# A nanobody on a mixed greasy and polar surface

## The site and the starting design

The site described here poses a chemical problem: greasy and polar surfaces lie side by side. A binder must cover the greasy part without leaving the polar and charged groups around it unsatisfied. Every structure and every outcome reported here is a computational prediction; nothing was measured in a laboratory.

The target is a bacterial pyridine nucleotide-disulfide oxidoreductase, possibly only one domain of it.

Target sequence: MIENIVPESALVNEKLKEELISFFHKLEEEIILKAVIDMEKEKGRELAGFLAVIATLNKKIHFEAYSEKERECVPELDATYLPVVGMYKDGKYAGVAFHGVPGGQEINSFVLAMYNLAGPGQEISCQTIKEIQKLKKTNIKICVSLSCHYCPKVVTACQRIAILNNEIEGEMLDASLYEELISKFKIERVPLMIINDQDVYAGSKTMEEIIEIIKNSEKNNETYTHCTK

The binder is a nanobody, whose three loops, CDR1 to CDR3, make most of the contacts. Numbering runs sequentially along each chain.

Starting nanobody: DVQLQASGGGSVQAGGSLRLSCVASQNLLNFFSMGWYRQVPGSQRERVALIGIFNSSYAGSVEGRFTISRDNAKNSIYLQMNNLKPEDSAVYYCRAETERDYWGQGTQVTVSS

The predicted pose of the binder on its target:
């Protein structure tokens, strides 16, 4: 583990710190933020400092930093796209990850993910919960821009689904950091969802629309048919 | 189900001020985002201001004149509109986003020269 990370972040001024402290009083359970970080890269140092600050704001928030060489200590996290942080509760990965530094508009996504995982959570209908719990194993990558006003809606919805169904993973990716991803999926606008590294859906989506997209992806990937694409 | 009650519209002379209010039937933390939109007849609704937990954003035409705010204890958001212009005349709608989008009924703002 990387130790003695200085808890400093340009993203967390004194006003935001006060608001976060007040917000984090709503946390009910302990959460571990586990990150894979290259401290020789600027974005790695930025994420390390940010998470170290966040962990100082409430005793229920714990931070563990791993070097790239230590990535096998956190096998749940996709270390292809560094830096990355994942959220863990009760020793288990919640299927919630952020690639890059969740600043700008994405601070809202980051904080809401913690509230949904380890706090009372945003209210959601029983019918929608039942639909979510029927969903089969799915990876969702959500490509964002930190200045995108509509991106947090999609990130938060996907990660709420992942929190409610351990077969679902919702990963935010700052599109500005990962040129290979942009080229592979021809990312032209955000938010953009990538389902199981195959199917691409651009634009803002409601949670209901996201659930329907996931259901349609399951039909295309049913194993007993042995169809490949 | 989410209900949004918008109020505070009215008629004012150019250069005047108005404060719009939107009261939600639920805790504001239940929403992914909230904001104000406006519509003139024959046009699409346009974004005026959005507010998240920690930040806000504005359409360029209102920046510096309008301020969005929230009061979690009252389940309310507000739009303080200063230095109003005739082109600000519209029906103003509040919006809250959860698993789907919800809209208030709208409140008319009329700015005369």

The target's helices offer the greasy residues Leu16, Leu20, Phe23, Ile107, Val111 and Leu112. Around them lie Asn108, His149 and Tyr150, the positive charge of Lys153, the negative charge of Glu208, and loop residues Gln122 to Ser125.

In the starting model, binder Phe54 in CDR2 lay among target residues Leu16, Leu20, Phe23, Ile107 and Val111, with binder Ile53 beside it on Phe23 and Leu112. CDR1 reached Gln122 and Glu123, and CDR3 ran past Lys153 to Glu208. This design was the first parent, the design against which each new candidate was compared.

## CDR3 beside Thr128 and Glu208

The first candidate carried Glu99Phe in CDR3, and it ranked worse than the parent. Glu99 had hydrogen-bonded to target Thr128, packed on Met207, and paired backbone to backbone with Met207 and Glu208. Phe99 could not be placed reliably, so its new contacts are unknown. A likely reason is that an aromatic ring cannot replace the hydrogen bonds of a carboxylate. The parent stayed unchanged.

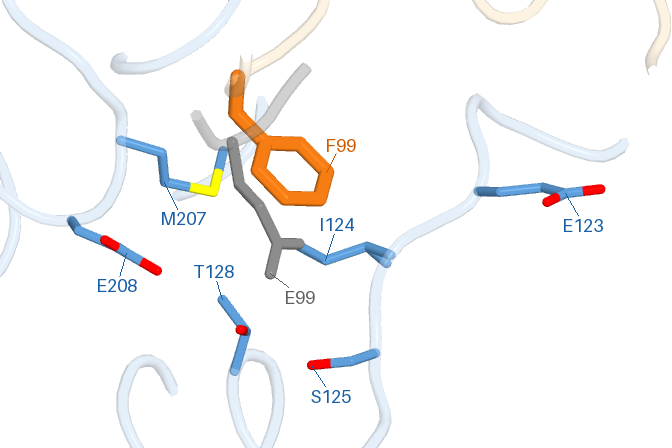
Close-up of Glu99Phe, with the old side chain in gray, the new one in orange and target residues Glu123, Ile124, Ser125, Thr128, Met207 and Glu208 in blue. Only one of the repeated predictions is pictured each time, with dashes for its possible hydrogen bonds; a bond that most other predictions lack is treated as absent in the text.

## CDR1 and CDR2 around Gln122 and His149

Phe32Ser/Ser57Thr changed one residue in CDR1 and one in CDR2. The candidate ranked far better and became the new parent. Phe32 had packed on target Gln122, Lys153, Thr156, Ala157 and Met207, whereas Ser32 made only slight contact in that area. Thr57 kept the packing on His149 but not Ser57's hydrogen bond to it. Elsewhere, binder Tyr37 gained a hydrogen bond to Tyr150, and Arg47 gained one to His149. Perhaps a small polar residue suited the largely polar surroundings of position 32 better than a ring did, but the two mutations were not separated.

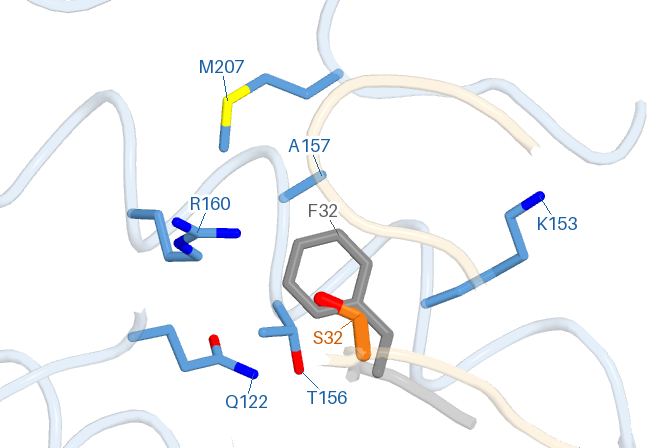
Close-up of Phe32Ser, with target residues Gln122, Lys153, Thr156, Ala157, Arg160 and Met207.

Asn30His/Ile53Thr was then tried on this parent, again pairing CDR1 with CDR2. It scored far below the parent, which was kept. Asn30's side chain had hydrogen-bonded to the backbone of target Glu123; His30 instead made a backbone hydrogen bond to Gln122. Thr53 hydrogen-bonded to Asn108 but lost Ile53's packing on Phe23 and Leu112. The hydrogen bonds of Leu29 to Gln122, Tyr37 to Tyr150 and Arg47 to His149 also disappeared. Threonine's smaller, more polar side chain probably covered the greasy patch less well, although His30 may share the blame.

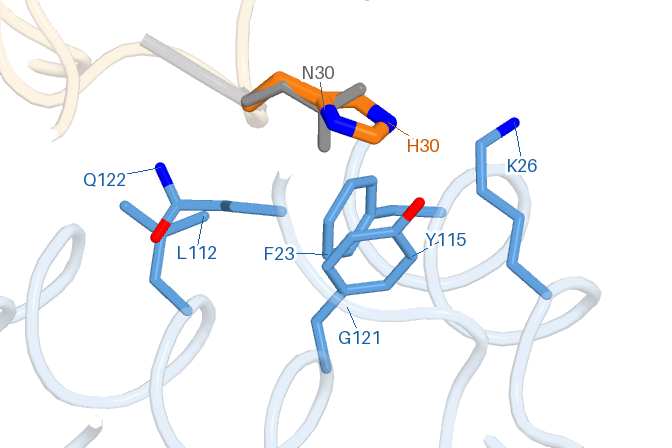
Close-up of Asn30His, with the old binder laid onto the new pose and target residues Phe23, Lys26, Leu112, Tyr115, Gly121 and Gln122 shown.

## CDR2 across the helices

Gly52Leu put a side chain where CDR2 had none. The predicted effect was positive, and Leu52 was carried forward in a new parent. Gly52 had only grazed target Asn108; Leu52 packed on both Asn108 and Pro152. Binder Glu99 also gained hydrogen bonds to Ser125 and Thr128, while losing its packing on Glu208. The simplest inference is that leucine covered surface that glycine had left open.

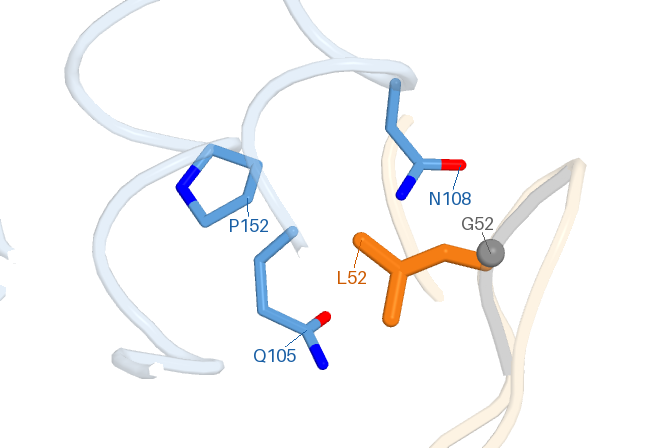
Close-up of Gly52Leu, with target residues Gln105, Asn108 and Pro152.

Phe54Met/Asn55Tyr altered two neighbors in the same loop. The candidate ranked far worse, and the parent remained in place. Met54 kept its backbone hydrogen bond to target Asn108 and its packing on Glu19, Leu20, Phe23, Ile107 and Val111, but no longer packed on Leu16 or Asn108. Tyr55 packed on Gln105 in place of Asn55's hydrogen bond to Asn108. Binder Leu50 also lost its packing on His149 and Tyr150. The lost polar contact and the poorer filling by methionine could both have contributed; the pair does not show which mattered more.

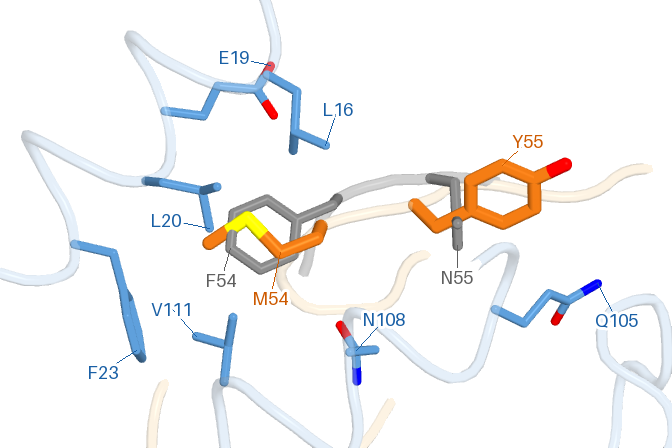
Close-up of Phe54Met/Asn55Tyr, with target residues Leu16, Glu19, Leu20, Phe23, Gln105, Asn108 and Val111.

## From Thr156 to Phe23

Ser32Arg, made alone, scored far below the parent and was not kept. Ser32 had touched target Leu112, Gln122 and Thr156 only lightly, whereas Arg32 formed a salt bridge with Glu208. Binder Asn27 and Asn30 gained hydrogen bonds to Tyr115, but Leu29 lost its backbone hydrogen bond to Gln122, and Asn30 lost its contacts with Glu123. The long, charged side chain may have gained its salt bridge at the cost of the rest of CDR1.

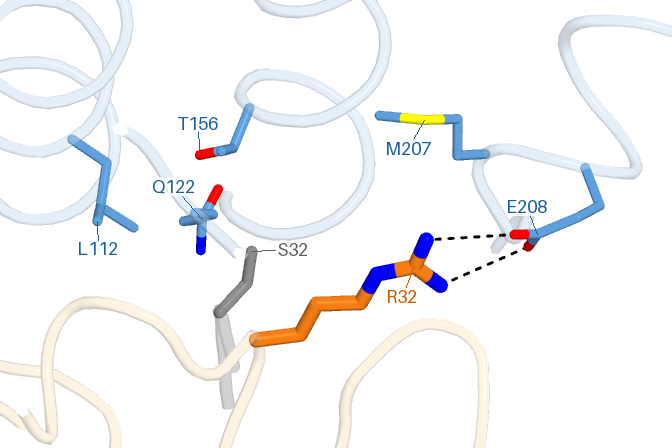
Close-up of Ser32Arg, with target residues Leu112, Gln122, Thr156, Met207 and Glu208.

Ile53Ala, also made alone, ranked worse, so Ile53 stayed. Ala53 retained the backbone hydrogen bond to target Asn108 but lost the packing on Phe23 and Leu112. Nearby, Leu50 no longer packed on His149, nor Phe54 on Ile107. Since the backbone bond survived, the drop probably reflected the smaller greasy side chain.

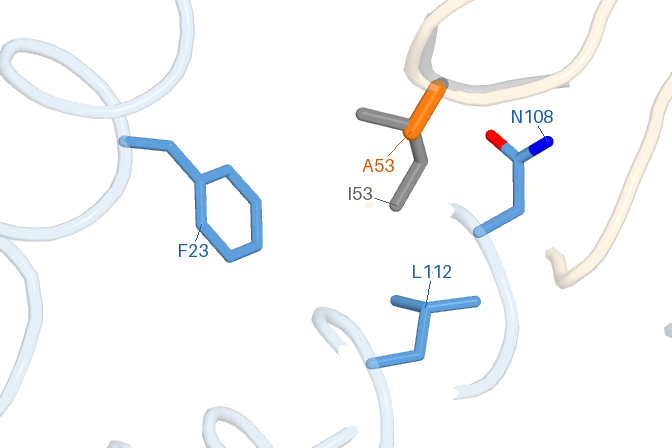
Close-up of Ile53Ala, with target residues Phe23, Asn108 and Leu112.

## CDR3 and its neighbors

Arg95Asp reversed a charge in CDR3 and scored about level with the parent, which was retained. Arg95 had sat near target Lys153, positive beside positive. Asp95 removed that pairing of like charges but made no steady contact of its own. The likeliest reading is that this side chain contributed little to begin with.

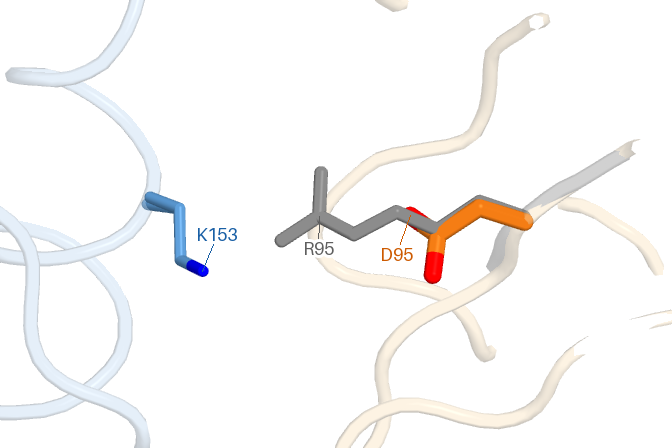
Close-up of Arg95Asp, with target residue Lys153.

Asn30Thr/Glu99Lys ranked far worse, leaving the parent as it was. In the parent, Asn30 held the backbone of target Glu123, while Glu99 hydrogen-bonded to Ser125 and Thr128 and paired through its backbone with Met207 and Glu208. Neither new residue could be positioned with confidence. Lysine lacks the carboxylate that made Glu99's side-chain bonds, a plausible cause, but the share due to Thr30 is unknown.

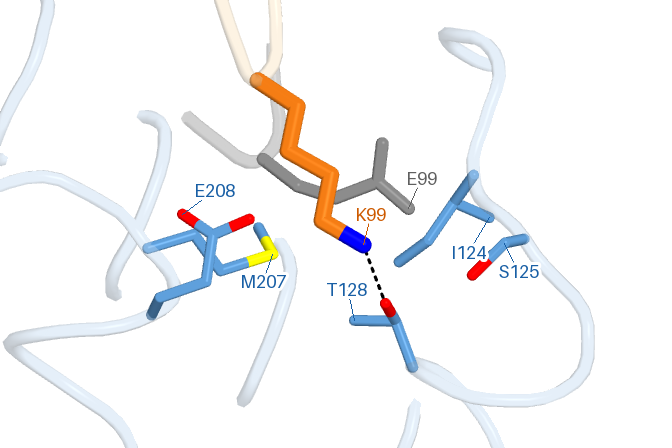
Close-up of Glu99Lys, with target residues Ile124, Ser125, Thr128, Met207 and Glu208.

With Phe54Glu/Glu99Gln, the predicted effect was strongly negative, and neither mutation was adopted. Phe54 had packed among target Leu16, Leu20, Phe23, Ile107 and Val111; Glu99 had the polar contacts just described. The model gave no dependable position for Glu54 or Gln99. A charged side chain is a poor match for greasy surroundings, which may explain much of the drop, though Gln99 was not tested separately.

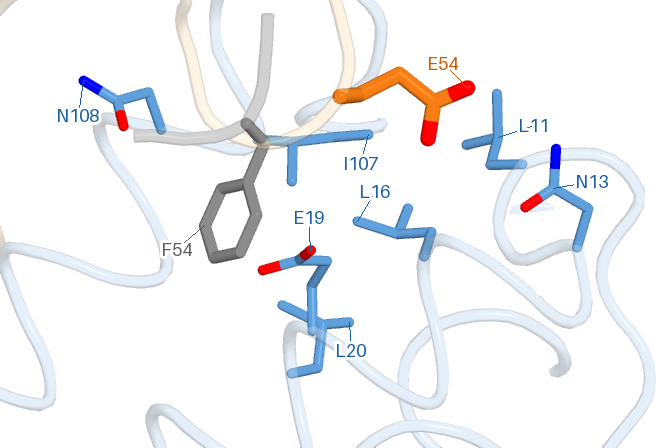
Close-up of Phe54Glu, with target residues Leu11, Asn13, Leu16, Glu19, Leu20, Ile107 and Asn108.

## The middle of CDR2

Leu52Val shortened the side chain at position 52. It scored far below the parent, so Leu52 stayed. Val52 still packed on target Asn108 but no longer on Pro152. Arg47 also lost packing on His149, and Leu50 lost packing on Tyr150. Valine's shorter reach fits the direction of the change, but these modest losses do not account for its size.

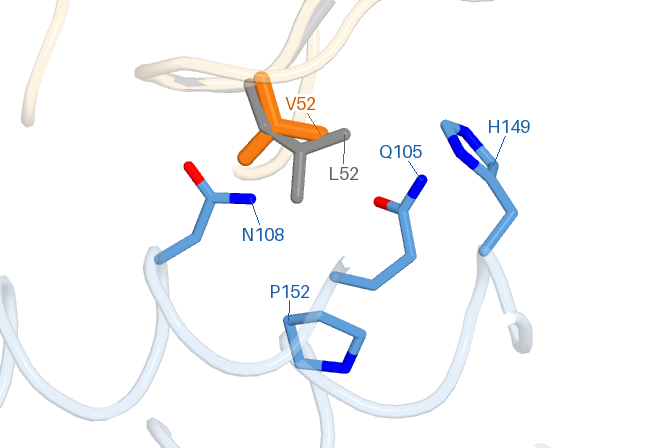
Close-up of Leu52Val, with target residues Gln105, Asn108, His149 and Pro152.

Ile53Leu/Glu97Asp made two conservative replacements, one in CDR2 and one in CDR3. The candidate ranked better and became the parent. Leu53 kept all of Ile53's contacts: packing on target Phe23 and Leu112, and the backbone hydrogen bond to Asn108. Asp97 still packed on Lys153, but Glu97's salt bridge was absent. Arg47 gained packing on Tyr150, and Glu99 traded its hydrogen bond to Thr128 for packing on Glu208. These contacts do not clearly explain the gain, nor show which mutation brought it.

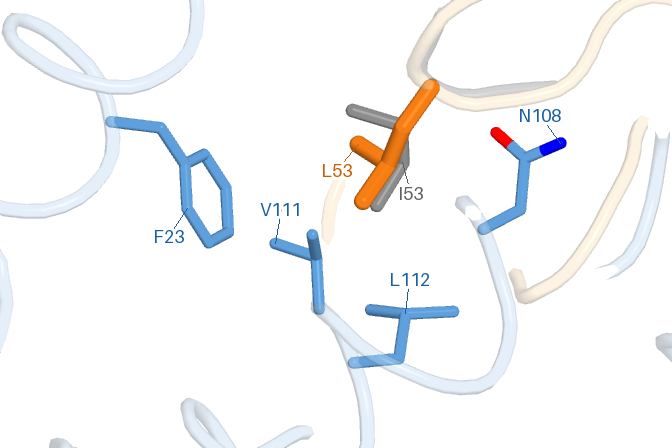
Close-up of Ile53Leu, with target residues Phe23, Asn108, Val111 and Leu112.

## The rim near His149, Lys153 and Thr156

Thr57Ser made no clear difference to the ranking, and Thr57 was kept. In this parent, Thr57 both packed on and hydrogen-bonded to target His149; Ser57 only packed. Ser32 gained a hydrogen bond to Gln122, which may have offset the loss.

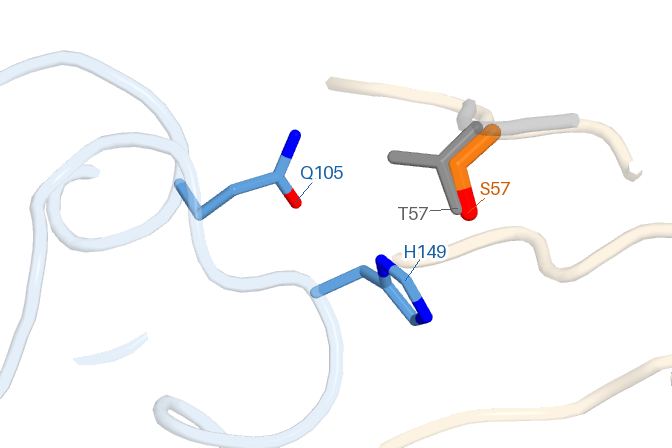
Close-up of Thr57Ser, with target residues Gln105 and His149.

Arg95Lys also scored about the same as the parent, which did not change. Lys95 kept the positive charge near target Lys153. Asp97 gained a salt bridge with Lys153, while Glu99 lost its packing on Glu208. Swapping one positive side chain for another plausibly altered little at this spot.

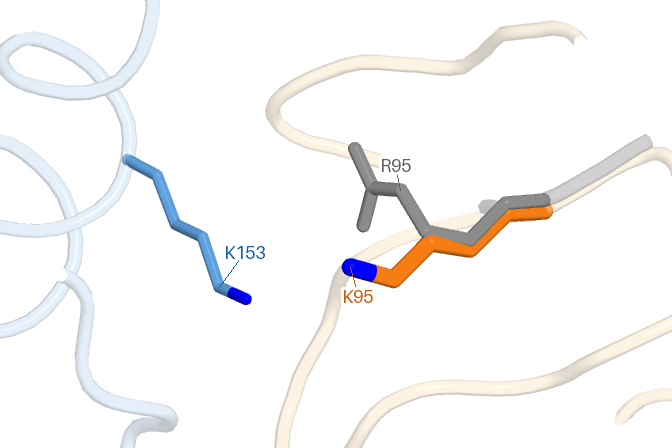
Close-up of Arg95Lys, with target residue Lys153.

Ser32Arg/Thr57Gln ranked worse, and the parent was kept. Arg32 now packed on target Thr156 and Ala157, with its charge near that of Arg160, rather than bridging to Glu208. Gln57 preserved both the packing and the hydrogen bond to His149. Repulsion between the two arginines may have contributed, but the pair leaves the cause open.

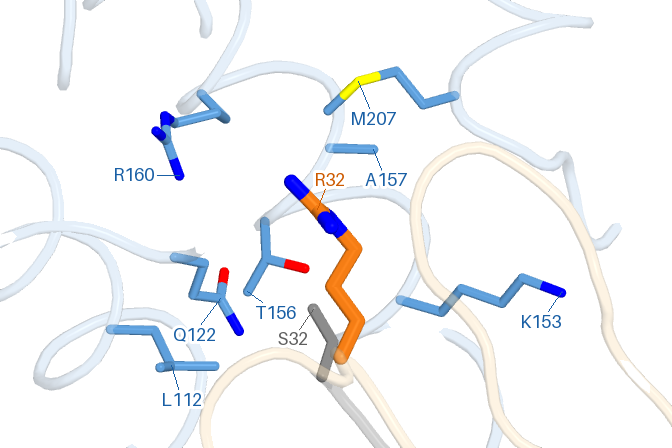
Close-up of Ser32Arg, with target residues Leu112, Gln122, Lys153, Thr156, Ala157, Arg160 and Met207.

## The best design

The best-ranked design was therefore the Ile53Leu/Glu97Asp candidate, which also carried Phe32Ser, Ser57Thr and Gly52Leu. It ranked far better than the starting nanobody, and its interface was modelled with confidence.

Final nanobody: DVQLQASGGGSVQAGGSLRLSCVASQNLLNFSSMGWYRQVPGSQRERVALILLFNSTYAGSVEGRFTISRDNAKNSIYLQMNNLKPEDSAVYYCRADTERDYWGQGTQVTVSS

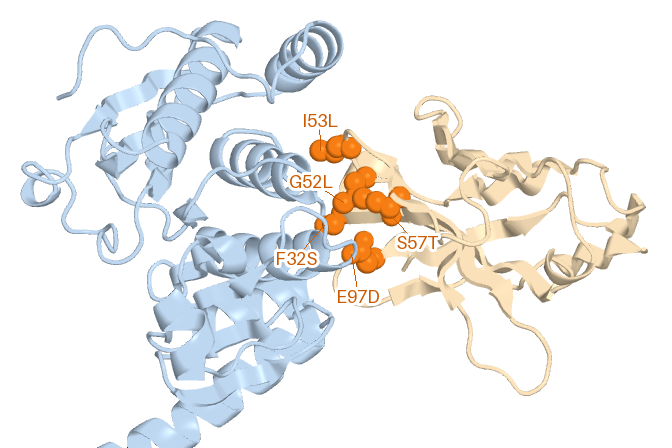
The whole final complex, with the target in pale blue, the binder in pale orange and the side chains that differ from the start as orange spheres.

## What this target wants from a binder

The predictions favor a greasy CDR2 core. Position 54 is best kept as phenylalanine among Leu16, Leu20, Phe23, Ile107 and Val111; methionine and glutamate both appeared in much poorer candidates, though never alone. Position 53 needs a sizeable greasy side chain over Phe23 and Leu112. Alanine alone ranked worse, threonine did so in a pair, and leucine was accepted alongside Asp97. At position 52, leucine over Asn108 and Pro152 outranked both glycine and valine.

Polar contacts frame that core. Glu99 is worth keeping for its bonds to the Ser125 and Glu208 region: phenylalanine alone ranked worse, and lysine and glutamine came in pairs that fell far. Asn30, facing Glu123, and Asn55, facing Asn108, also look worth keeping, on the weaker evidence of paired changes.

At position 32, the predictions favor small, polar serine. Arginine ranked worse both alone and in a pair, even when it formed a salt bridge, while the case against phenylalanine rests on a pair. Position 57 accepted threonine or serine beside His149, and position 95 tolerated either charge near Lys153. Changes at these last two positions promise little; the safer course is to protect the greasy core and the polar contacts around it.